User: The target is an MIP18 family-like domain-containing protein from Bacteria.

Target sequence: MAWTYCTINEMTTRERVYERLATVMDPELHVDIVSLGLIYRVVIKDGRIEVTMTLTTPGCPLAPVIERLITEALAPLEAKAVKLKLVWEPAWTKEMMSEEARLALGMV

Starting nanobody sequence: QWQLVESGGGLVQAGGSLRLSCTASGRNANFKIRGWYRQTAGNEREWVAYITRYGSTNYADSVKGRFTISRDNAKNTVYLQMNSLKPEDTAVYYCAARLNPHPDPRDAYGYISWGQGTPVTVSS

Folding the sequences together gives this model.
Amino acid sequence: MAWTYCTINEMTTRERVYERLATVMDPELHVDIVSLGLIYRVVIKDGRIEVTMTLTTPGCPLAPVIERLITEALAPLEAKAVKLKLVWEPAWTKEMMSEEARLALGMV
Amino acid sequence: QWQLVESGGGLVQAGGSLRLSCTASGRNANFKIRGWYRQTAGNEREWVAYITRYGSTNYADSVKGRFTISRDNAKNTVYLQMNSLKPEDTAVYYCAARLNPHPDPRDAYGYISWGQGTPVTVSS
Repeated sequence: MAWTYCTINEMTTRERVYERLATVMDPELHVDIVSLGLIYRVVIKDGRIEVTMTLTTPGCPLAPVIERLITEALAPLEAKAVKLKLVWEPAWTKEMMSEEARLALGMV
Repeated sequence: QWQLVESGGGLVQAGGSLRLSCTASGRNANFKIRGWYRQTAGNEREWVAYITRYGSTNYADSVKGRFTISRDNAKNTVYLQMNSLKPEDTAVYYCAARLNPHPDPRDAYGYISWGQGTPVTVSS
């Protein structure tokens, strides 16, 4: 089904961005980056998407891999531009995870 | 996927009271942070209040002592009790929700889902 106009509207675009981001798995933890609480904010303006996010470890060598995975995950939304802002304040903590993610990771 | 529906807005005289409701449905309706925002024409949305899933609350200075946010987890509903209303409280009120508690519960751009808004008019 090819419904480009029916599936894209302003009221649901933020939810679609989060749904796409939730397909991106952290390569080490094998939990999606939304459930990890890595996404701090999403701004959508004039067809452009800006994602402000962090990582679980400052200076993570996998940052470029995660950025590529995010860019690929958002490509189906056909935004005019996607900008990723990697920030370290506030620092990520385990408290930022969803309860499901804490259960999956924090058992041992 | 998540749907937020506001209700309870209307016209009220200054000094009066209104109670707004915001009911969540859909996947994982147990959001960690629920908030209320308001917006007047030509301006950005203004944060009003938030409540955590554990009941901790915070309010904008302009509404402290007059507004109370509360939640009923069994109904997936958050309330905003607005007392001693002033004409300056006239706005469209939006509820919003997010899955994670941080980094800043006041940052509107951190909220994953928003209602369609319920208008409140406070007449002199």

Reply: Every structure and outcome here is a computed prediction rather than an experimental measurement.

User: In the binder's CDR3, Asn100 hydrogen-bonds to the backbone of target Val34 and rests on Met96. Binder Tyr109 lies against target Arg41 and Val43 and pairs backbones with Val42. Weaker or stronger: the binder with N100M and Y109F?

Reply: Weaker, by prediction, so the start remains the running best. The mutant has no reliable pose to read contacts from. Both mutations remove polar groups, but their effects can't be separated.

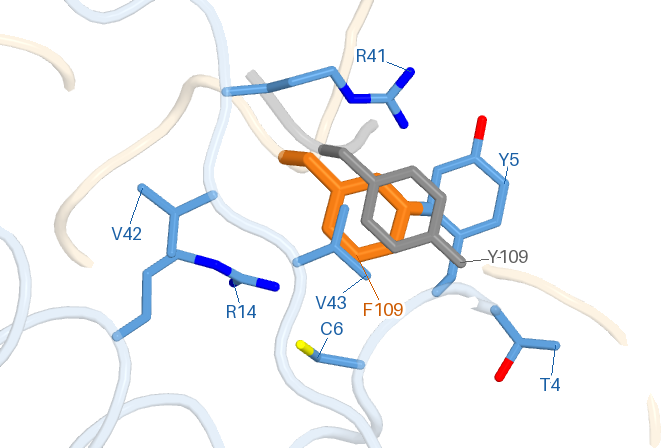
Y109F near target Arg41, Val42 and Val43, with the old side chain gray, the new one orange and target residues blue. Throughout, dashed lines are the polar contacts of just the one model drawn; the text counts only contacts that most of the models share.

User: Binder His102 touches target Met96, and binder Asp107 forms a salt bridge with target Arg41. Is H102M with D107W bad news for binding?

Reply: Yes, predicted binding suffers badly, and the mutant's placement is uncertain. Tryptophan cannot supply the negative charge that pairs with target Arg41, which may explain part of the loss.

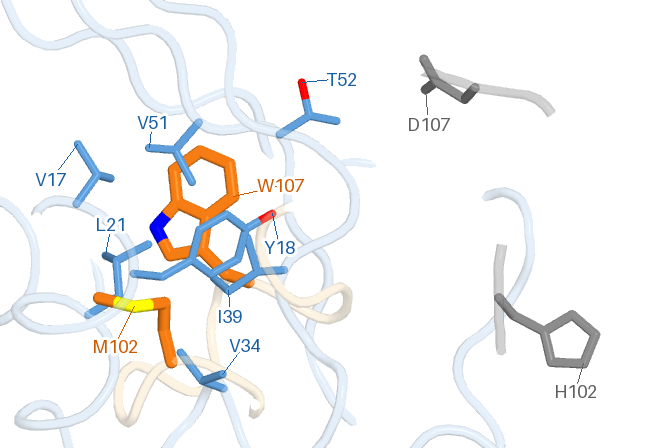
H102M and D107W laid onto the earlier design's pose, with target Tyr18, Val34 and Ile39.

User: Would you expect N100R with D107Q, changing the residues that meet target Val34 and Arg41, to loosen the binder's hold?

Reply: Yes, the modelled hold loosens greatly, with no dependable pose. Adding a positive charge while removing a negative one may be unwelcome near target Arg41.

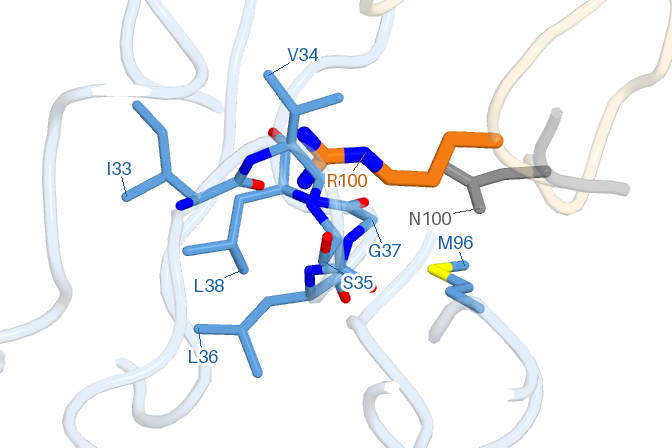
N100R laid onto the earlier design's pose, with target Val34, Gly37 and Met96.

User: Binder Gly110 only grazes target Tyr18, Tyr40 and Arg41, while binder Tyr109 lies along the target strand at Val42. Weaker or stronger with Y109L and G110E?

Reply: Far weaker in the prediction, and the new contacts are unresolved. Losing the aromatic ring could matter, as could replacing a flexible glycine with a charged side chain.

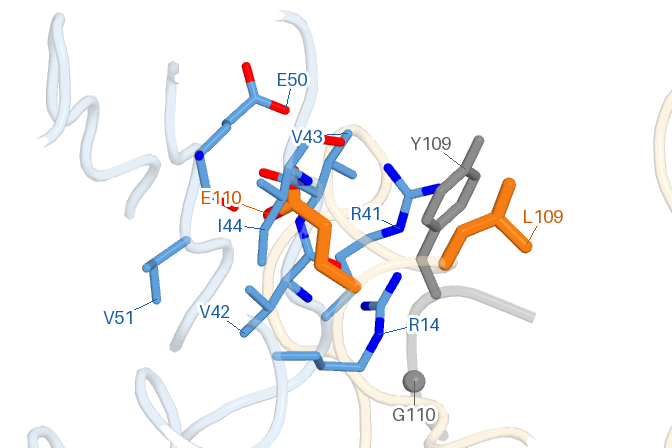
Y109L and G110E laid onto the earlier design's pose, with target Arg41, Val42 and Val43.

User: Binder Pro103 nestles against target Tyr40 and Pro90. Is P103I bad news?

Reply: Yes, computed binding suffers, and no trustworthy pose emerges. Isoleucine is also nonpolar, so proline's ring shape or its restraint on the loop probably matters.

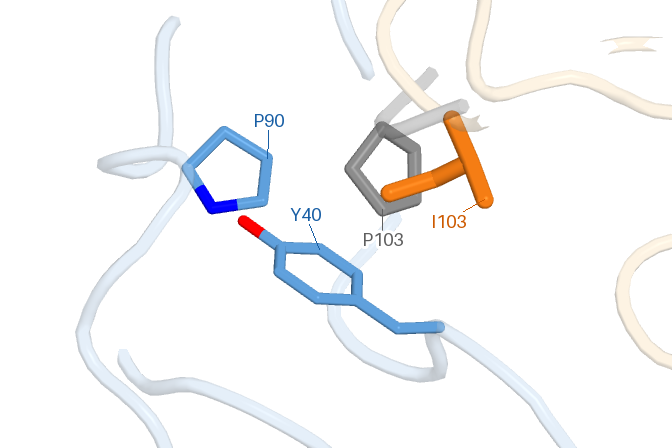
P103I beside target Tyr40 and Pro90.

User: Would you expect P103V, at that same contact, to loosen the hold when paired with Y111F? Binder Tyr111 just brushes target Arg14.

Reply: Yes, it is predicted to loosen sharply. The mutant can't be placed reliably. Valine, like isoleucine, may be a poor substitute for proline's ring, though the hydroxyl lost at binder position 111 could contribute.

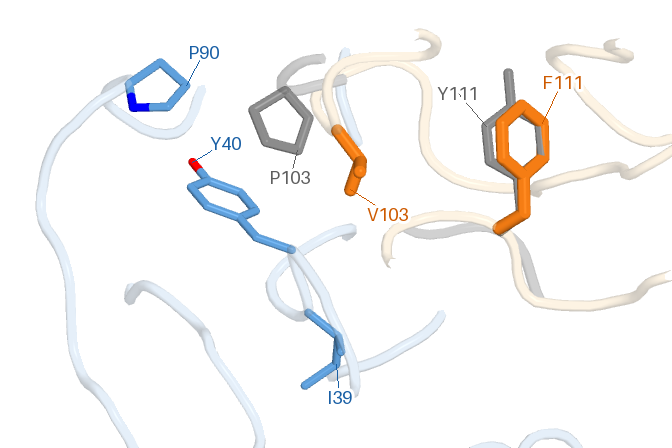
P103V and Y111F laid onto the earlier design's pose, with target Ile39, Tyr40 and Pro90.

User: Arg53, in the binder's CDR2, forms a salt bridge with target Glu99, and binder Tyr109 covers target Arg41 and Val43. Weaker or stronger with R53N and Y109Q?

Reply: Weaker, as modelled, with an uncertain pose. Neutral amides replace both a charge and an aromatic surface, and either loss could be responsible.

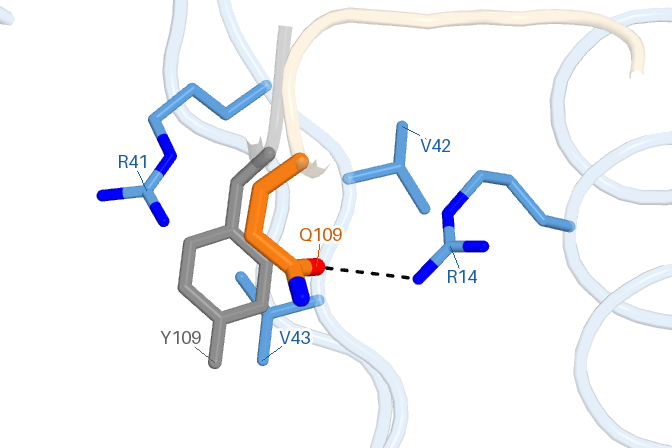
Y109Q with target Arg14, Arg41, Val42 and Val43.

User: Ile33, in the binder's CDR1, has no consistent target contact, whereas binder Pro103 meets target Tyr40 and Pro90. Is I33T with P103G bad news?

Reply: Yes, expected binding suffers, so the start is still the running best. No clear pose results. Glycine may leave the loop too mobile and short of packing surface, but I33T could share the blame.

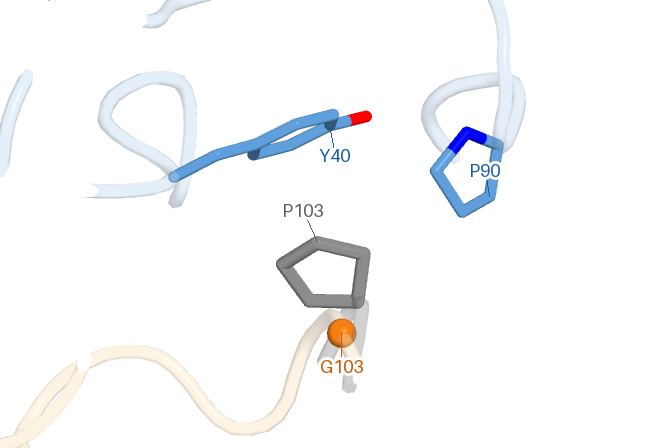
P103G next to target Tyr40 and Pro90.

User: Binder Lys32, also in CDR1, hydrogen-bonds to the backbone of target Met97. Would you expect K32D to loosen the hold?

Reply: No, it tightens the predicted hold, and this mutant becomes the running best. Asp32 makes no steady contact itself, but binder Arg98, Asn100 and His102 gain hydrogen bonds to the backbones of target Ile39, Met96 and Tyr40, respectively. The benefit may be indirect, through a better-seated CDR3.

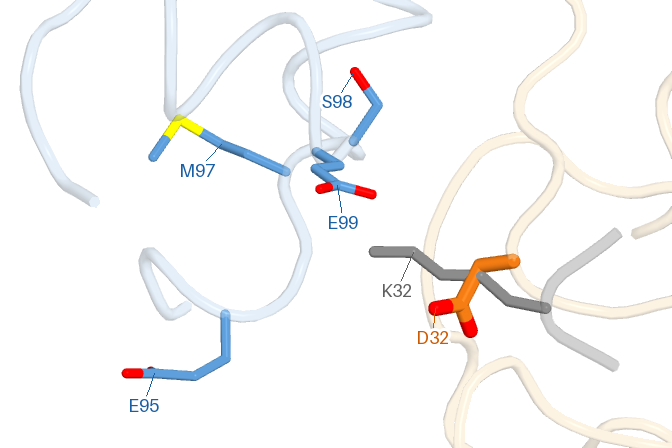
K32D with target Met97, Ser98 and Glu99.

User: Binder Asn100 now sits against target Gly37 and Met96, hydrogen-bonding to the latter's backbone. Weaker or stronger with N100S?

Reply: Stronger, by prediction, so N100S joins K32D in the running best. Ser100 keeps that bond and rests against target Met97 and Ser98, although binder Tyr109 loses a backbone hydrogen bond to target Tyr18. A smaller polar side chain seems to fit this stretch more comfortably.

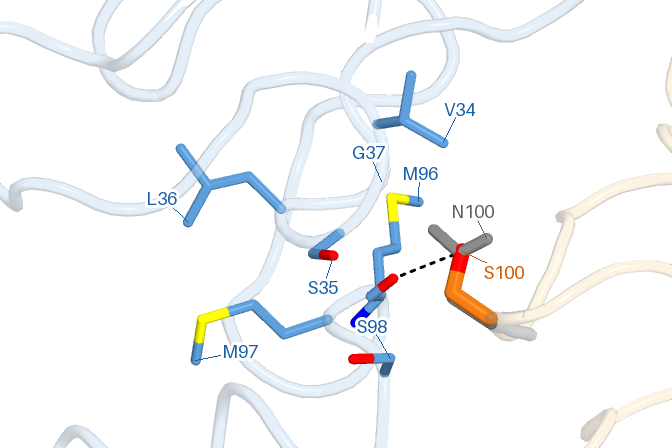
N100S among target Gly37, Met96, Met97 and Ser98.

User: Binder His102 now leans on target Tyr40 and hydrogen-bonds to its backbone. Is H102F bad news?

Reply: Yes, modelled binding suffers. Phe102 lies against target Glu95 and Met96 instead, and the pose shifts. Among other changes, binder Trp2 reaches target Glu15, while binder Arg98 loses its bond to target Ile39. Phenylalanine keeps histidine's bulk without its hydrogen-bonding nitrogens, which is plausibly a poor trade here.

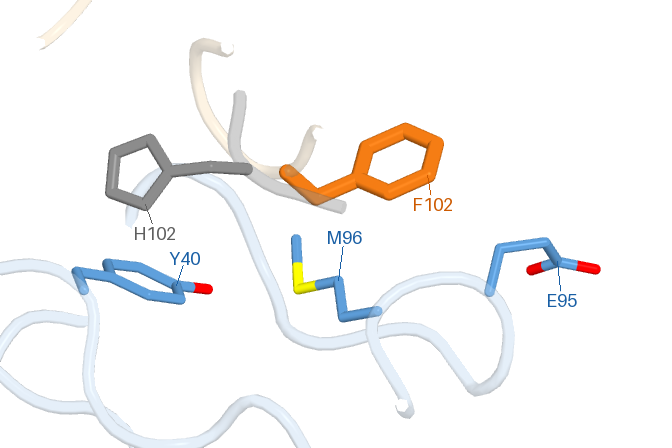
H102F with target Tyr40, Glu95 and Met96.

User: In the running best, binder Arg98 still bonds to the backbone of target Ile39. Would you expect R98N to loosen the hold?

Reply: Yes, the computed hold loosens. Asn98 has no lasting target contact, and binder Tyr109 trades its packing against target Arg14 for a backbone hydrogen bond to it. Asparagine is probably too short to span the gap that arginine crosses.

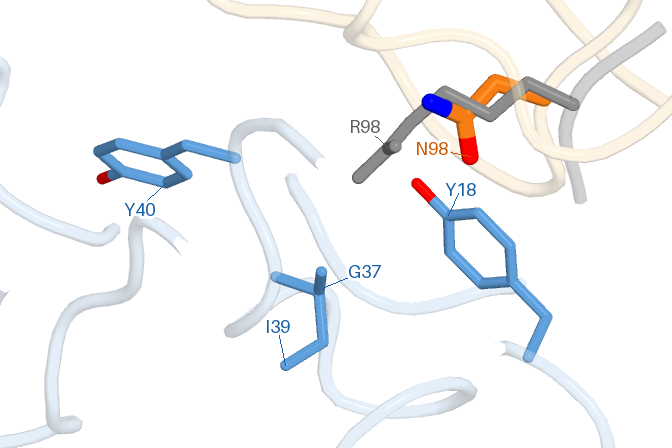
R98N with target Tyr18, Gly37, Ile39 and Tyr40.

User: Binder His102 touches target Tyr40, and binder Ile112 touches Tyr18 on a target helix. Weaker or stronger with H102G and I112A?

Reply: Far stronger in the prediction, and both mutations enter the running best. Gly102 makes a backbone-to-backbone hydrogen bond with target Met96, and Ala112 still meets target Tyr18. Binder Trp2 gains contact with target Glu15, and binder Asp32 with target Ser98 and Glu99. Binder Arg98 and Ser100 give up their bonds to target Ile39 and Met96. Less bulk may let CDR3 settle closer, but neither mutation can take the credit alone.

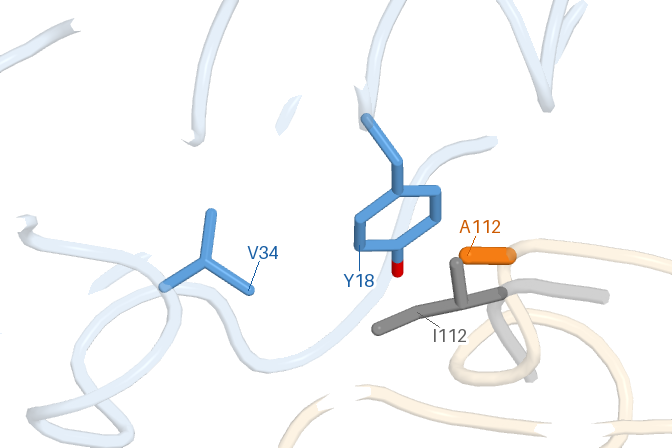
I112A with target Tyr18 and Val34.

User: Binder Asp32 now rests on target Ser98 and bonds to the backbone of Glu99, close to that residue's negative charge. Is D32N bad news?

Reply: Yes, predicted binding suffers. Asn32 keeps the Ser98 contact and hydrogen-bonds to target Glu100, which also gains a salt bridge with binder Arg53. Binder Pro103 loses touch with target Pro90. That loss may count, but with a repulsion relieved and a bridge gained, the contacts don't readily explain the result.

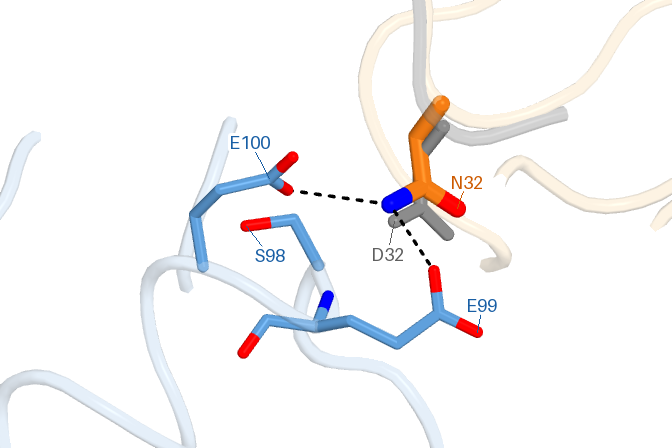
D32N beside target Ser98, Glu99 and Glu100.

User: Binder Ser100 now hydrogen-bonds to the backbone of target Val34 and touches Ser35 and Ser98. Would you expect S100G to loosen the hold?

Reply: Yes, it loosens in the model. Gly100 only skims target Met96, Met97 and Ser98, and binder Pro101 comes away from target Met97. This position appears to need a side chain that is small yet able to hydrogen-bond.

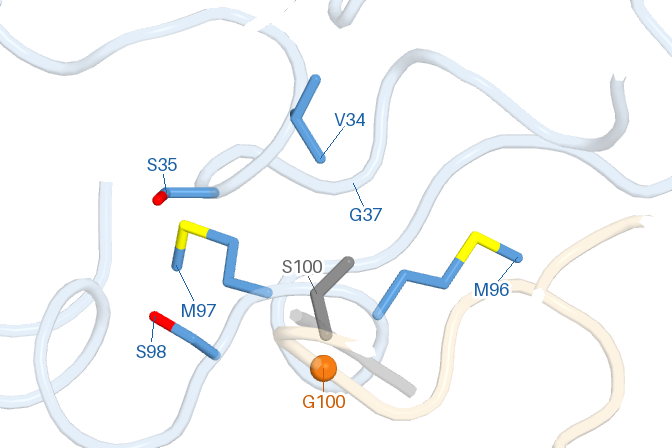
S100G among target Val34, Ser35, Met96, Met97 and Ser98.

User: Binder Gly102 pairs backbones with target Met96. Weaker or stronger with G102Y?

Reply: Far weaker, as computed. Tyr102 lies against target Glu95 and Met96 without that backbone bond. Binder Ser100 regains its bond to Met96, but binder Trp2, Asp32 and Tyr54 lose their packing against target Glu15, Ser98 and Glu99, respectively. A large ring here likely props the binder away from several contacts at once.

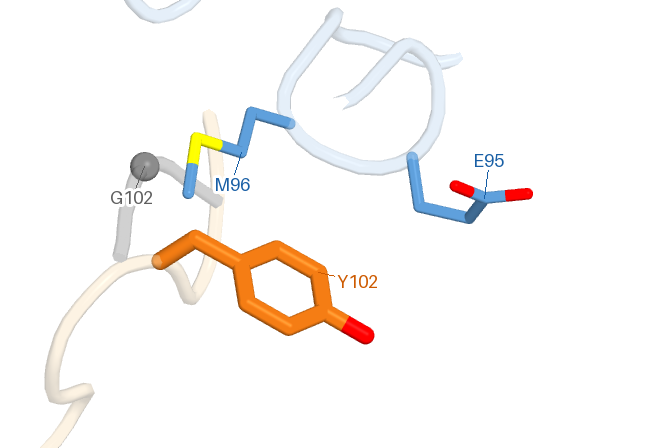
G102Y next to target Glu95 and Met96.

User: Binder Pro101 sits against target Met96 and Met97. Is P101N bad news?

Reply: Yes, expected binding suffers heavily. Asn101 exchanges that packing for a hydrogen bond to the backbone of target Glu95. Binder Gly102 and Pro103 lose their contacts with target Met96, and binder Ser100 leaves target Ser35. Proline probably both offers the methionines a nonpolar surface and holds its neighbours in position.

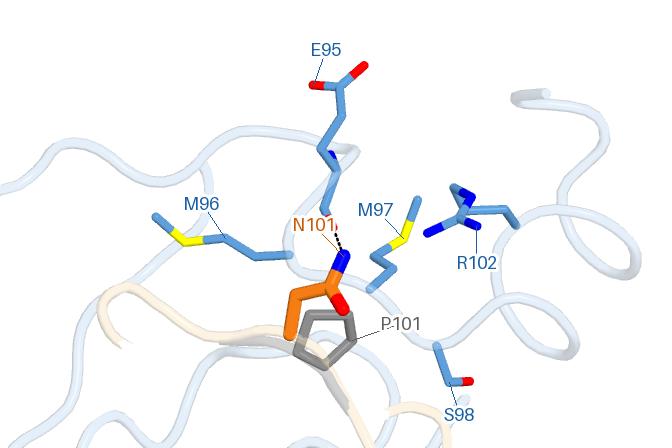
P101N with target Glu95, Met96 and Met97.

User: Which design is best overall?

Reply: The one carrying K32D, N100S, H102G and I112A. It is predicted to bind far better than the start, with a confidently modelled interface.

Final sequence: QWQLVESGGGLVQAGGSLRLSCTASGRNANFDIRGWYRQTAGNEREWVAYITRYGSTNYADSVKGRFTISRDNAKNTVYLQMNSLKPEDTAVYYCAARLSPGPDPRDAYGYASWGQGTPVTVSS

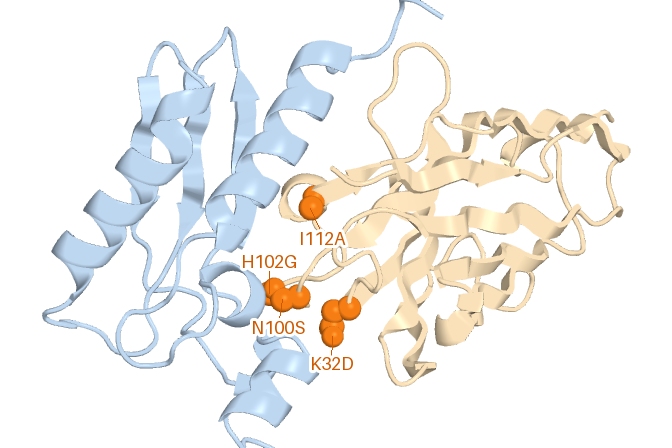
The whole final complex, with the target pale blue, the binder pale orange and side chains that differ from the start as orange spheres.

User: What does this target want from a binder?

Reply: The predictions favor a compact CDR3 around target Met96. That means a small polar serine at binder position 100, proline at 101 against the methionines, glycine at 102 for backbone pairing, and proline at 103 against target Tyr40 and Pro90.

Further along, they favor keeping binder Asp107 opposite target Arg41 and binder Tyr109 along that strand, with alanine at 112 sufficient against target Tyr18. These three positions change only in double mutants, so their individual needs are less certain. Outside CDR3, aspartate is preferred to lysine or asparagine at binder position 32. Binder Arg53 and Tyr54 meet target Glu99, and binder Trp2 covers target Glu15, Tyr18 and Glu19.

The predictions argue against replacing either proline, putting an aromatic ring at binder position 102, stripping away the side chain at 100, or shortening binder Arg98 to asparagine.